Designing a minibinder against a thioredoxin-like fold domain-containing protein

The starting design is an 80-residue minibinder that rests its second and third helices, and the loop between them, against a mostly helical face of the target, a thioredoxin-like fold domain-containing protein. Nothing here has been assayed: all structures and effects on binding are a model's predictions.

Target sequence: MVNKFLMFTKDSCGPCGLVKRYLNALKDHRTEVIEEIQLEDFSDEPIPEENLALAKKYEVTATPVLVVTNSEGKMLGKYTGGMQITQSIRKLFDEYV

Starting design: SLRDEIDRLIRELERLIRRVRRDPYARELLRFAERALRQIKRSVREGLKEDDDVVILLKEAIAFIEEQWRKIRERRRRNQ

The predicted pose of the binder on its target:
């Protein structure tokens, strides 16, 4: 059973950029479990409907937000804002990965 | 020591924020940077993060703010 790490982002979101820089700088292979769920991007391609449905399901109204779920999609935690995500992520890896 | 490096990086971030504050076109970036500084200082004070993680976060925050500020200035030149 594998827990899921869903990070909701928008291309217009400055704090999302800092989170991505921080995660890359950690050099922690567990960052690979994080799936980025784009809610807006600057490309001409439409945002997948499943991304918007996930945001609705977990009541994501801002970015960045990290939602951790079990394999069945039950929310185990929700971390809103870049500082909360960066403060929590290593403990979340220790606990759920 | 990592605590000395943290202190130095906090001072570096504070100096960067003072420079950004003088740019009226960077108000949103300033608000982000000031919030980031407050949250990092709280994390250090309360021991919420390992010191090596704090160093990483400070370095990346400084680099990110510098990059975003450069982009603001570049966009302004292109629009003139």
């Amino acid at each position: 059973m594998v827990n899921k790490f869903l990070m909701f982002t928008k291309d217009s979101c400055g704090p999302c950029g800092l989170v991505k820089r921080y995660l890359n700088a950690l050099k922690d292979h567990r960052t690979e479990v994080i799936e980025e769920i784009q809610l807006e991007d600057f490309s001409d391609e439409p945002i997948p409907e499943e991304n918007l449905a996930l945001a609705k399901k977990y009541e994501v109204t801002a970015t960045p937000v990290l939602v951790v779920t079990n394999s069945e999609g039950k929310m185990l935690g929700k971390y809103t804002g870049g500082m909360q995500i960066t403060q929590s992520i290593r403990k979340l890896f220790d606990e759920y990965v | 020591s990592l605590r000395d490096e943290i202190d130095r990086l906090i001072r570096e971030l504070e100096r960067l924020i003072r420079r950004v504050r003088r740019d009226p076109y960077a108000r949103e970036l300033l608000r982000f940077a000031e919030r980031a500084l407050r949250q990092i200082k709280r994390s250090v004070r309360e021991g919420l993060k390992e010191d090596d993680d704090v160093v990483i976060l400070l370095k990346e925050a400084i680099a990110f703010i510098e990059e975003q500020w450069r982009k603001i200035r570049e966009r302004r030149r292109r629009n003139q």

On the binder's second helix, Phe32 lies against target Pro15 and Leu18, while Ala36 and Gln39 meet target Met83. In the loop, Lys49 reaches target Thr86 and Gln87. On the third helix, Ile56 and Leu57 lean on target Tyr22, Ala61 touches target Leu18, and Phe64 covers target Gly14, Gly17, Leu18 and Arg21. Salt bridges join binder Asp53 to target Arg90, and binder Glu60 and Glu67 to target Arg21.

Each round changes the parent sequence, meaning the best binder so far, and is judged against it.

Round 1. Is the version with Glu60 to Met and Phe64 to Asp a better binder than the parent sequence? Prediction: No, it is far poorer, and both changes are dropped. No reliable pose emerges. The pair removes a salt bridge to target Arg21 and the ring covering target Gly14 and Leu18; either loss could be responsible.

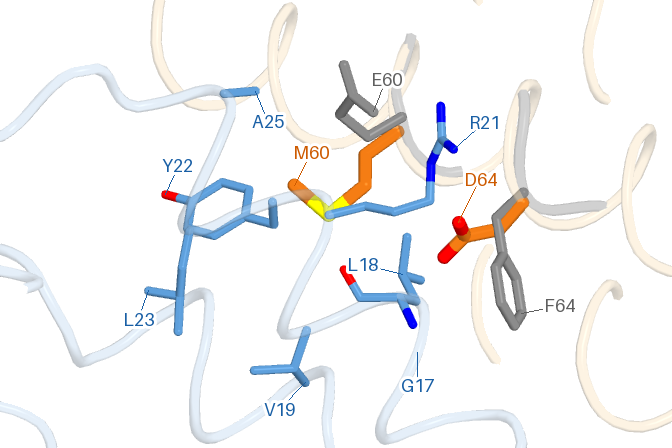
Glu60 to Met and Phe64 to Asp overlaid on the parent's pose near target Leu18, Arg21 and Ala25, with old side chains gray, new ones orange and target residues blue. Each close-up shows one of several predicted models, with close polar atoms joined by dashes; only those that persist from model to model count as bonds in the text.

Round 2. Should Gln39 to Lys with Phe64 to Tyr be considered a gain-of-binding variant? Prediction: Yes, it gains binding, and both changes carry forward. Tyr64 keeps the old ring's contacts and adds a hydrogen bond to the backbone of target Gly14. Lys39 meets target Met83, as glutamine did. The new hydroxyl plausibly helps, but the two changes are not tested separately.

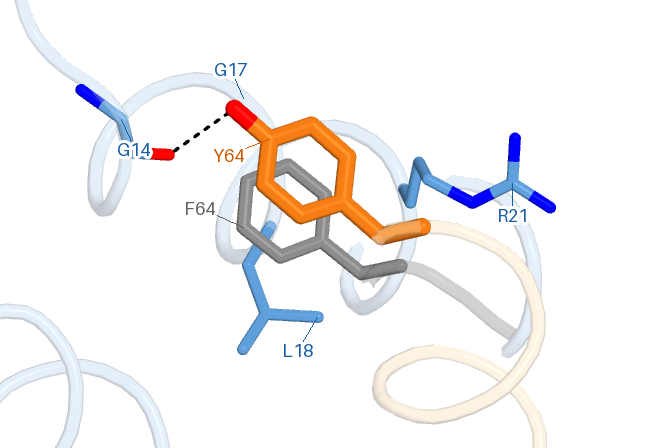
Phe64 to Tyr beside target Gly14, Gly17, Leu18 and Arg21.

Round 3. Does Ile40 to Ala cost anything in binding? Prediction: Yes, a great deal is lost, so isoleucine stays. Ile40, on the second helix, only grazes target Met83, yet the variant cannot be placed with confidence. So light a contact does not explain the loss; the isoleucine may support the binder's own fold.

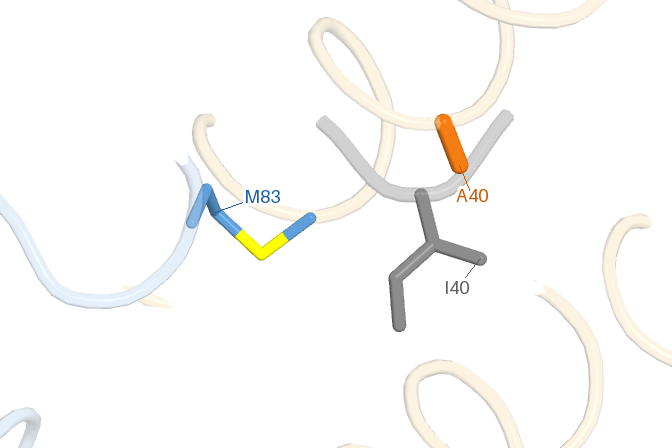
Ile40 to Ala near target Met83.

Round 4. Does Leu57 to Asp make the binder stickier? Prediction: No, far less sticky, and the change is discarded. In the parent sequence, Leu57 nestles among target Leu18, Tyr22 and Met83. The variant has no dependable pose, probably because burying a charge in this hydrophobic patch is costly.

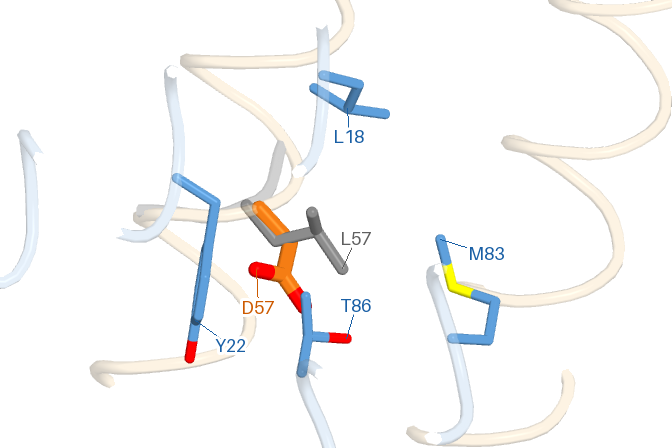
Leu57 to Asp overlaid on the parent's pose, with target Leu18, Tyr22 and Met83.

Round 5. If Ile40 to Val is introduced, does binding go down? Prediction: Yes, it drops sharply, and the parent sequence stands. Valine is just one carbon smaller, but the binder's placement becomes uncertain. Again the faint contact with target Met83 explains little, and packing within the binder may need the full isoleucine.

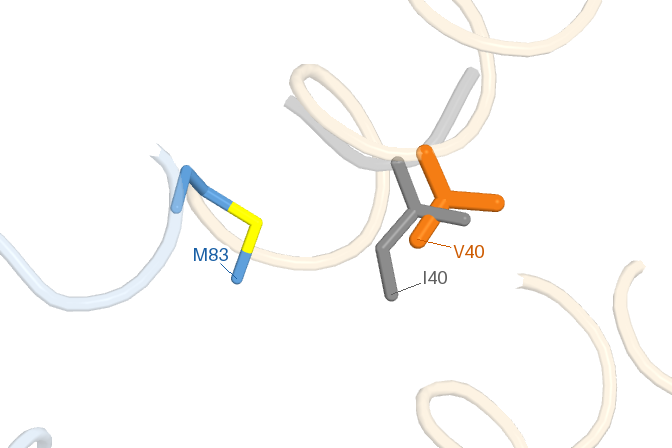
Ile40 to Val overlaid on the parent's pose near target Met83.

Round 6. Leu48 to Lys would impair recognition of the target: true? Prediction: Not true; recognition improves, and Lys48 is kept. This loop position goes from resting on target Gln87 to brushing it, and binder Lys49 loses its contact there. The contacts do not account for the gain, though lysine may suit a water-facing loop better than leucine.

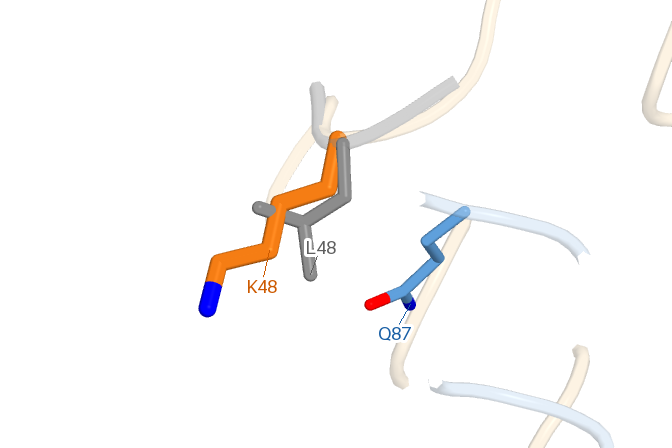
Leu48 to Lys beside target Gln87.

Round 7. Is the Phe32 to Glu version a better binder than the parent sequence? Prediction: No, it is much poorer, so Phe32 remains. The ring lies over target Gly14, Pro15 and Leu18, and with glutamate no convincing pose is found. That largely nonpolar surface presumably offers a carboxylate little in exchange for the water it must shed.

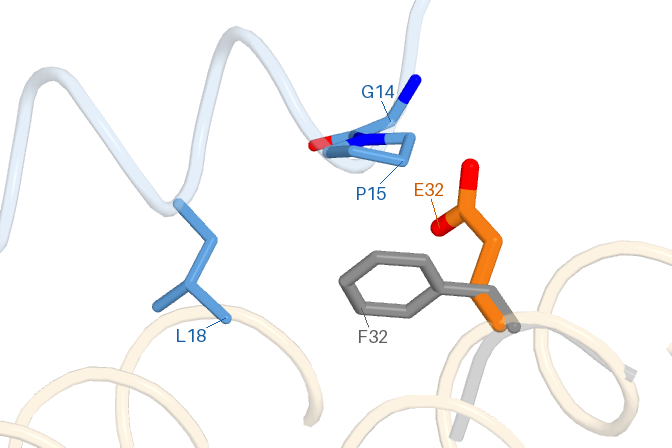
Phe32 to Glu overlaid on the parent's pose, with target Gly14, Pro15 and Leu18.

Round 8. Does Leu57 to His with Glu60 to Asp count as a gain-of-binding variant? Prediction: No, it loses binding heavily, and neither change is kept. The pose is uncertain. Histidine brings polarity to the patch around target Tyr22, while the shorter aspartate may struggle to reach target Arg21. Their effects cannot be separated here.

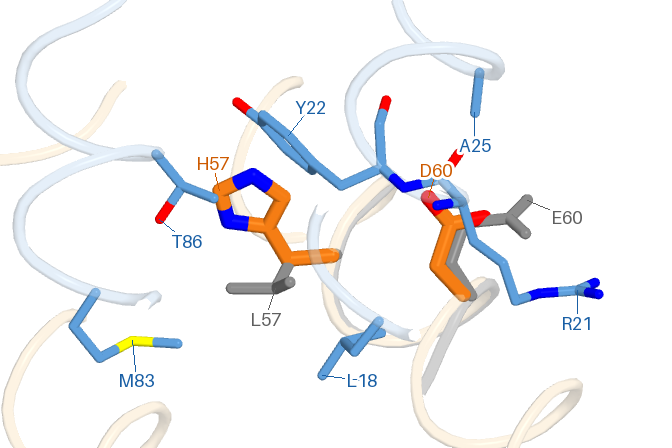
Leu57 to His and Glu60 to Asp overlaid on the parent's pose, with target Arg21, Tyr22 and Met83.

Round 9. Do Leu57 to Ser and Ala61 to Tyr cost anything in binding? Prediction: Yes, the loss is large, and both are dropped. Both original side chains touch target Leu18, and the variant finds no trustworthy placement. Serine may leave a hollow, while tyrosine may crowd a space that fits alanine.

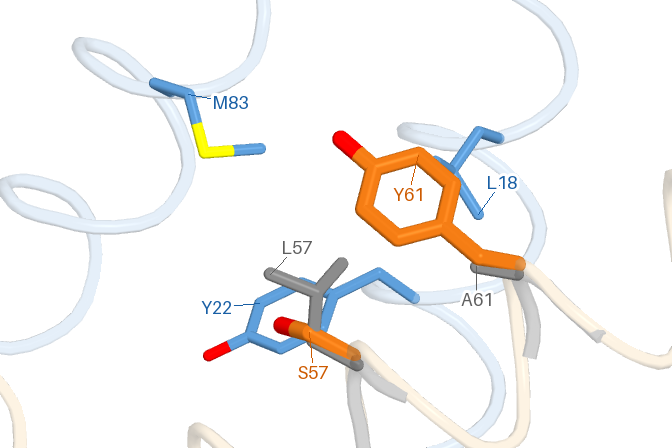
Leu57 to Ser and Ala61 to Tyr overlaid on the parent's pose, with target Leu18, Tyr22 and Met83.

Round 10. Does Asp53 to Met make the binder stickier? Prediction: No, much less sticky, so Asp53 stays. Methionine still lies against target Arg90 but cannot form aspartate's salt bridge. Binder Glu50 and Asp52 pair with that arginine instead without rescuing the result, which suggests that the charge's position matters.

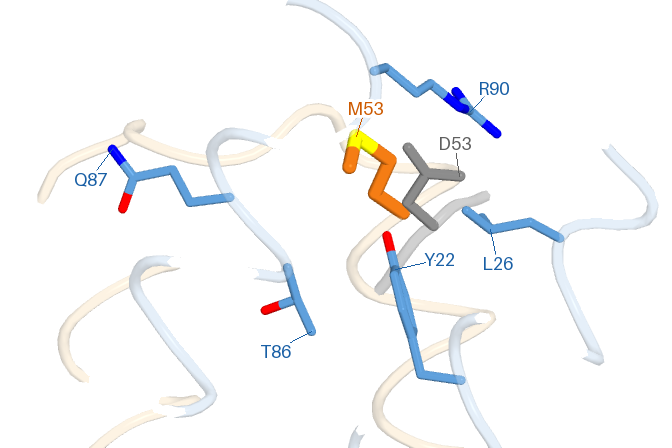
Asp53 to Met near target Tyr22, Thr86 and Arg90.

Round 11. If Lys39 to Leu is introduced, does binding go down? Prediction: Yes, it drops, and lysine is retained. Either side chain meets target Met83. Elsewhere, binder Lys49 regains target Gln87, but binder Ile56 loses target Ala25 and binder Tyr64 loses target Leu18, hinting at a less favorable seating of the third helix.

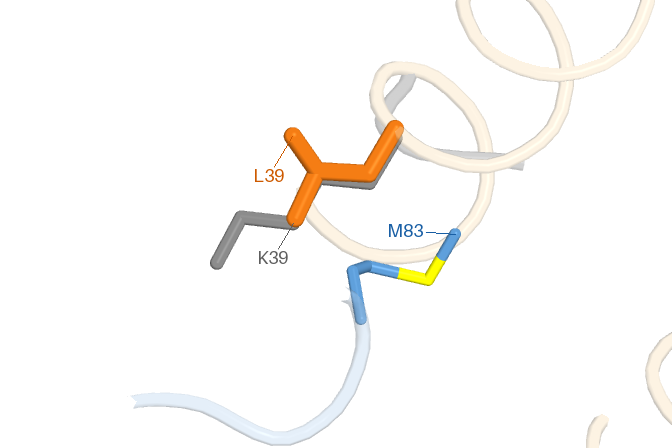
Lys39 to Leu beside target Met83.

Round 12. Ala63 to Glu would impair recognition of the target: true? Prediction: Not true; recognition stays about steady, and the parent sequence is unchanged. On the third helix, alanine scarcely reaches target Arg21, whereas glutamate forms a salt bridge with it. With binder Glu60 and Glu67 already engaging that arginine, another acid may add little.

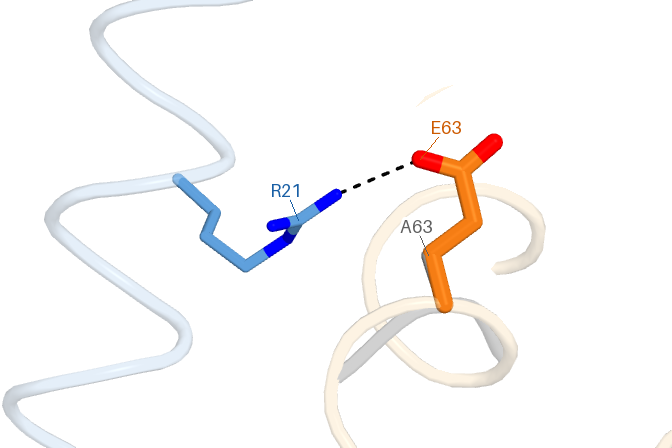
Ala63 to Glu beside target Arg21.

Round 13. Is the version with Ala36 to Glu and Leu37 to Phe a better binder? Prediction: Yes, it is better, and it becomes the parent sequence. Neither second-helix position has a steady target contact just before this round. Glu36 now skims target Pro15, Leu18 and Met83, Phe37 makes no lasting contact, and binder Lys49 regains target Gln87. These small differences leave the gain unexplained, and neither change can take sole credit.

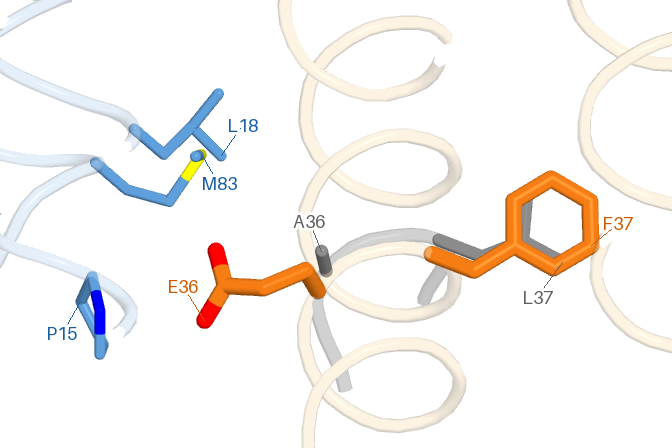
Ala36 to Glu and Leu37 to Phe, with target Pro15, Leu18 and Met83.

Round 14. Should Asp53 to Glu be considered a gain-of-binding variant? Prediction: No, the effect is about neutral, and aspartate stays. The longer acid preserves both the packing and the salt bridge with target Arg90, while some neighboring contacts shift. Taken with round 10, this suggests that negative charge matters more here than exact length.

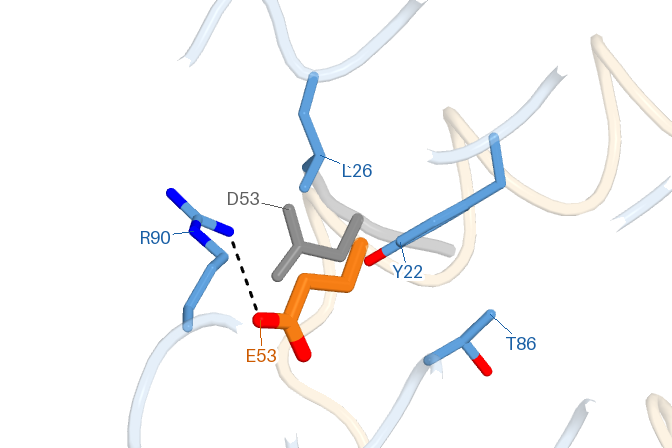
Asp53 to Glu near target Tyr22, Thr86 and Arg90.

Round 15. Does Leu57 to Arg cost anything in binding? Prediction: Yes, binding falls steeply, so leucine remains. Leucine's fit against target Leu18, Tyr22 and Met83 gives way to an unreliable pose. A positive charge fares badly just as a negative one does, consistent with a site that needs a nonpolar side chain.

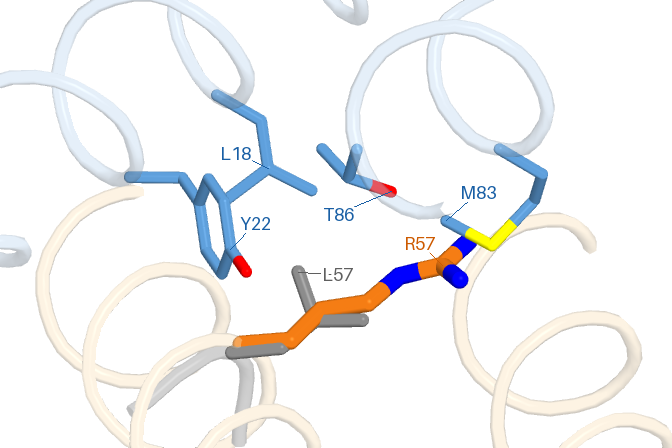
Leu57 to Arg overlaid on the parent's pose, with target Leu18, Tyr22 and Met83.

Round 16. Do Lys39 to Tyr and Tyr64 to Asp make the binder stickier? Prediction: No, far less sticky, and both are discarded. No clear binding arrangement emerges. Losing the ring at 64 and its hydrogen bond to target Gly14 is a likely cause, though added bulk beside target Met83 could contribute.

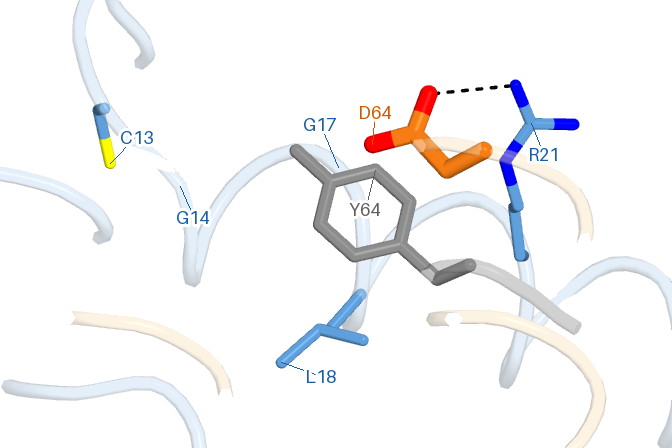
Tyr64 to Asp near target Gly14, Gly17, Leu18 and Arg21.

Round 17. If Tyr64 to His is introduced, does binding go down? Prediction: Yes, it drops a long way, and tyrosine stays. Histidine still touches target Gly17 and Arg21, but loses target Gly14 and Leu18 along with the hydrogen bond. The smaller, more polar ring seems unable to span this stretch of helix.

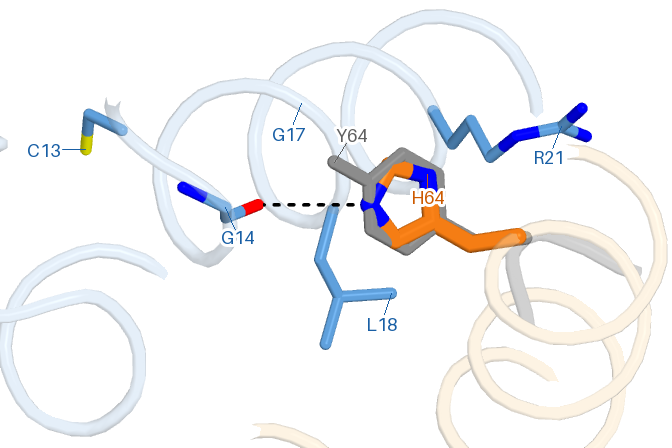
Tyr64 to His near target Gly14, Gly17, Leu18 and Arg21.

Round 18. Lys49 to Met would impair recognition of the target: true? Prediction: Not true; recognition improves, and Met49 carries forward. Lysine hydrogen-bonds to target Thr86 and rests on target Gln87. Methionine gives up that bond but lies against both residues and reaches target Tyr22, probably extending the hydrophobic contact around binder Leu57.

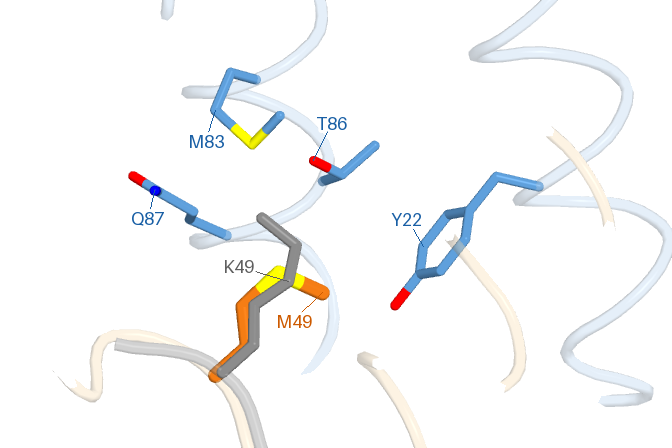
Lys49 to Met among target Tyr22, Met83, Thr86 and Gln87.

Round 19. Is the version with Lys48 to Asn and Tyr64 to Trp a better binder? Prediction: No, it is poorer, and neither change is kept. Asn48 touches target Gln87, as lysine does in the parent sequence. Trp64 covers the same residues as tyrosine but lacks the hydrogen bond to target Gly14. That may explain the decline, although the loop change could also matter.

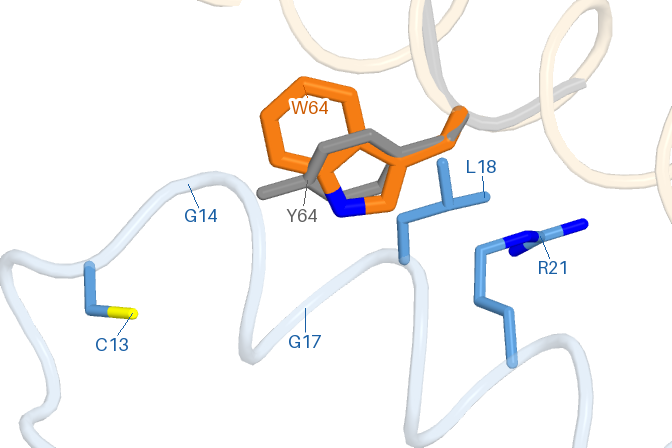
Tyr64 to Trp beside target Gly14, Gly17, Leu18 and Arg21.

The best design overall comes from round 18 and is predicted to bind far better than the start, with a confidently modelled interface. It carries Ala36 to Glu, Leu37 to Phe, Gln39 to Lys, Leu48 to Lys, Lys49 to Met and Phe64 to Tyr.

Final design: SLRDEIDRLIRELERLIRRVRRDPYARELLRFAEREFRKIKRSVREGKMEDDDVVILLKEAIAYIEEQWRKIRERRRRNQ

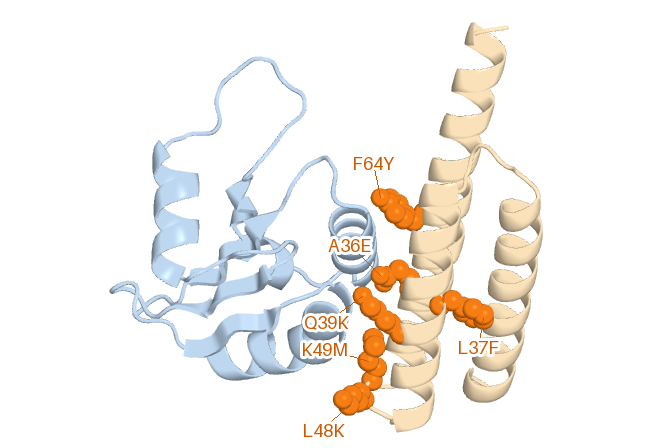
The final complex, with the target pale blue, the binder pale orange and side chains that differ from the start as orange spheres.

What does this target want from a binder? The predictions favor a nonpolar center: binder Leu57 against target Tyr22 and Met83, binder Met49 also reaching that tyrosine, and binder Phe32 over target Pro15 and Leu18. At binder position 64 they favor tyrosine, whose ring can lie close to the helix at target Gly14 and Gly17 while its hydroxyl bonds to the backbone.

Around that center, they favor an acid of either length at binder position 53, facing target Arg90. Binder Glu60 and Glu67 pair with target Arg21, though neither is tested alone, and another acid at 63 brings no predicted gain. Lysine is preferred to leucine at binder positions 39 and 48, so added hydrophobicity does not help everywhere.

The predictions argue against charge at binder position 57, an acid at 32, a small polar residue at 64 and removing the charge at 53. They also argue against shrinking binder Ile40, which appears to matter despite hardly touching the target.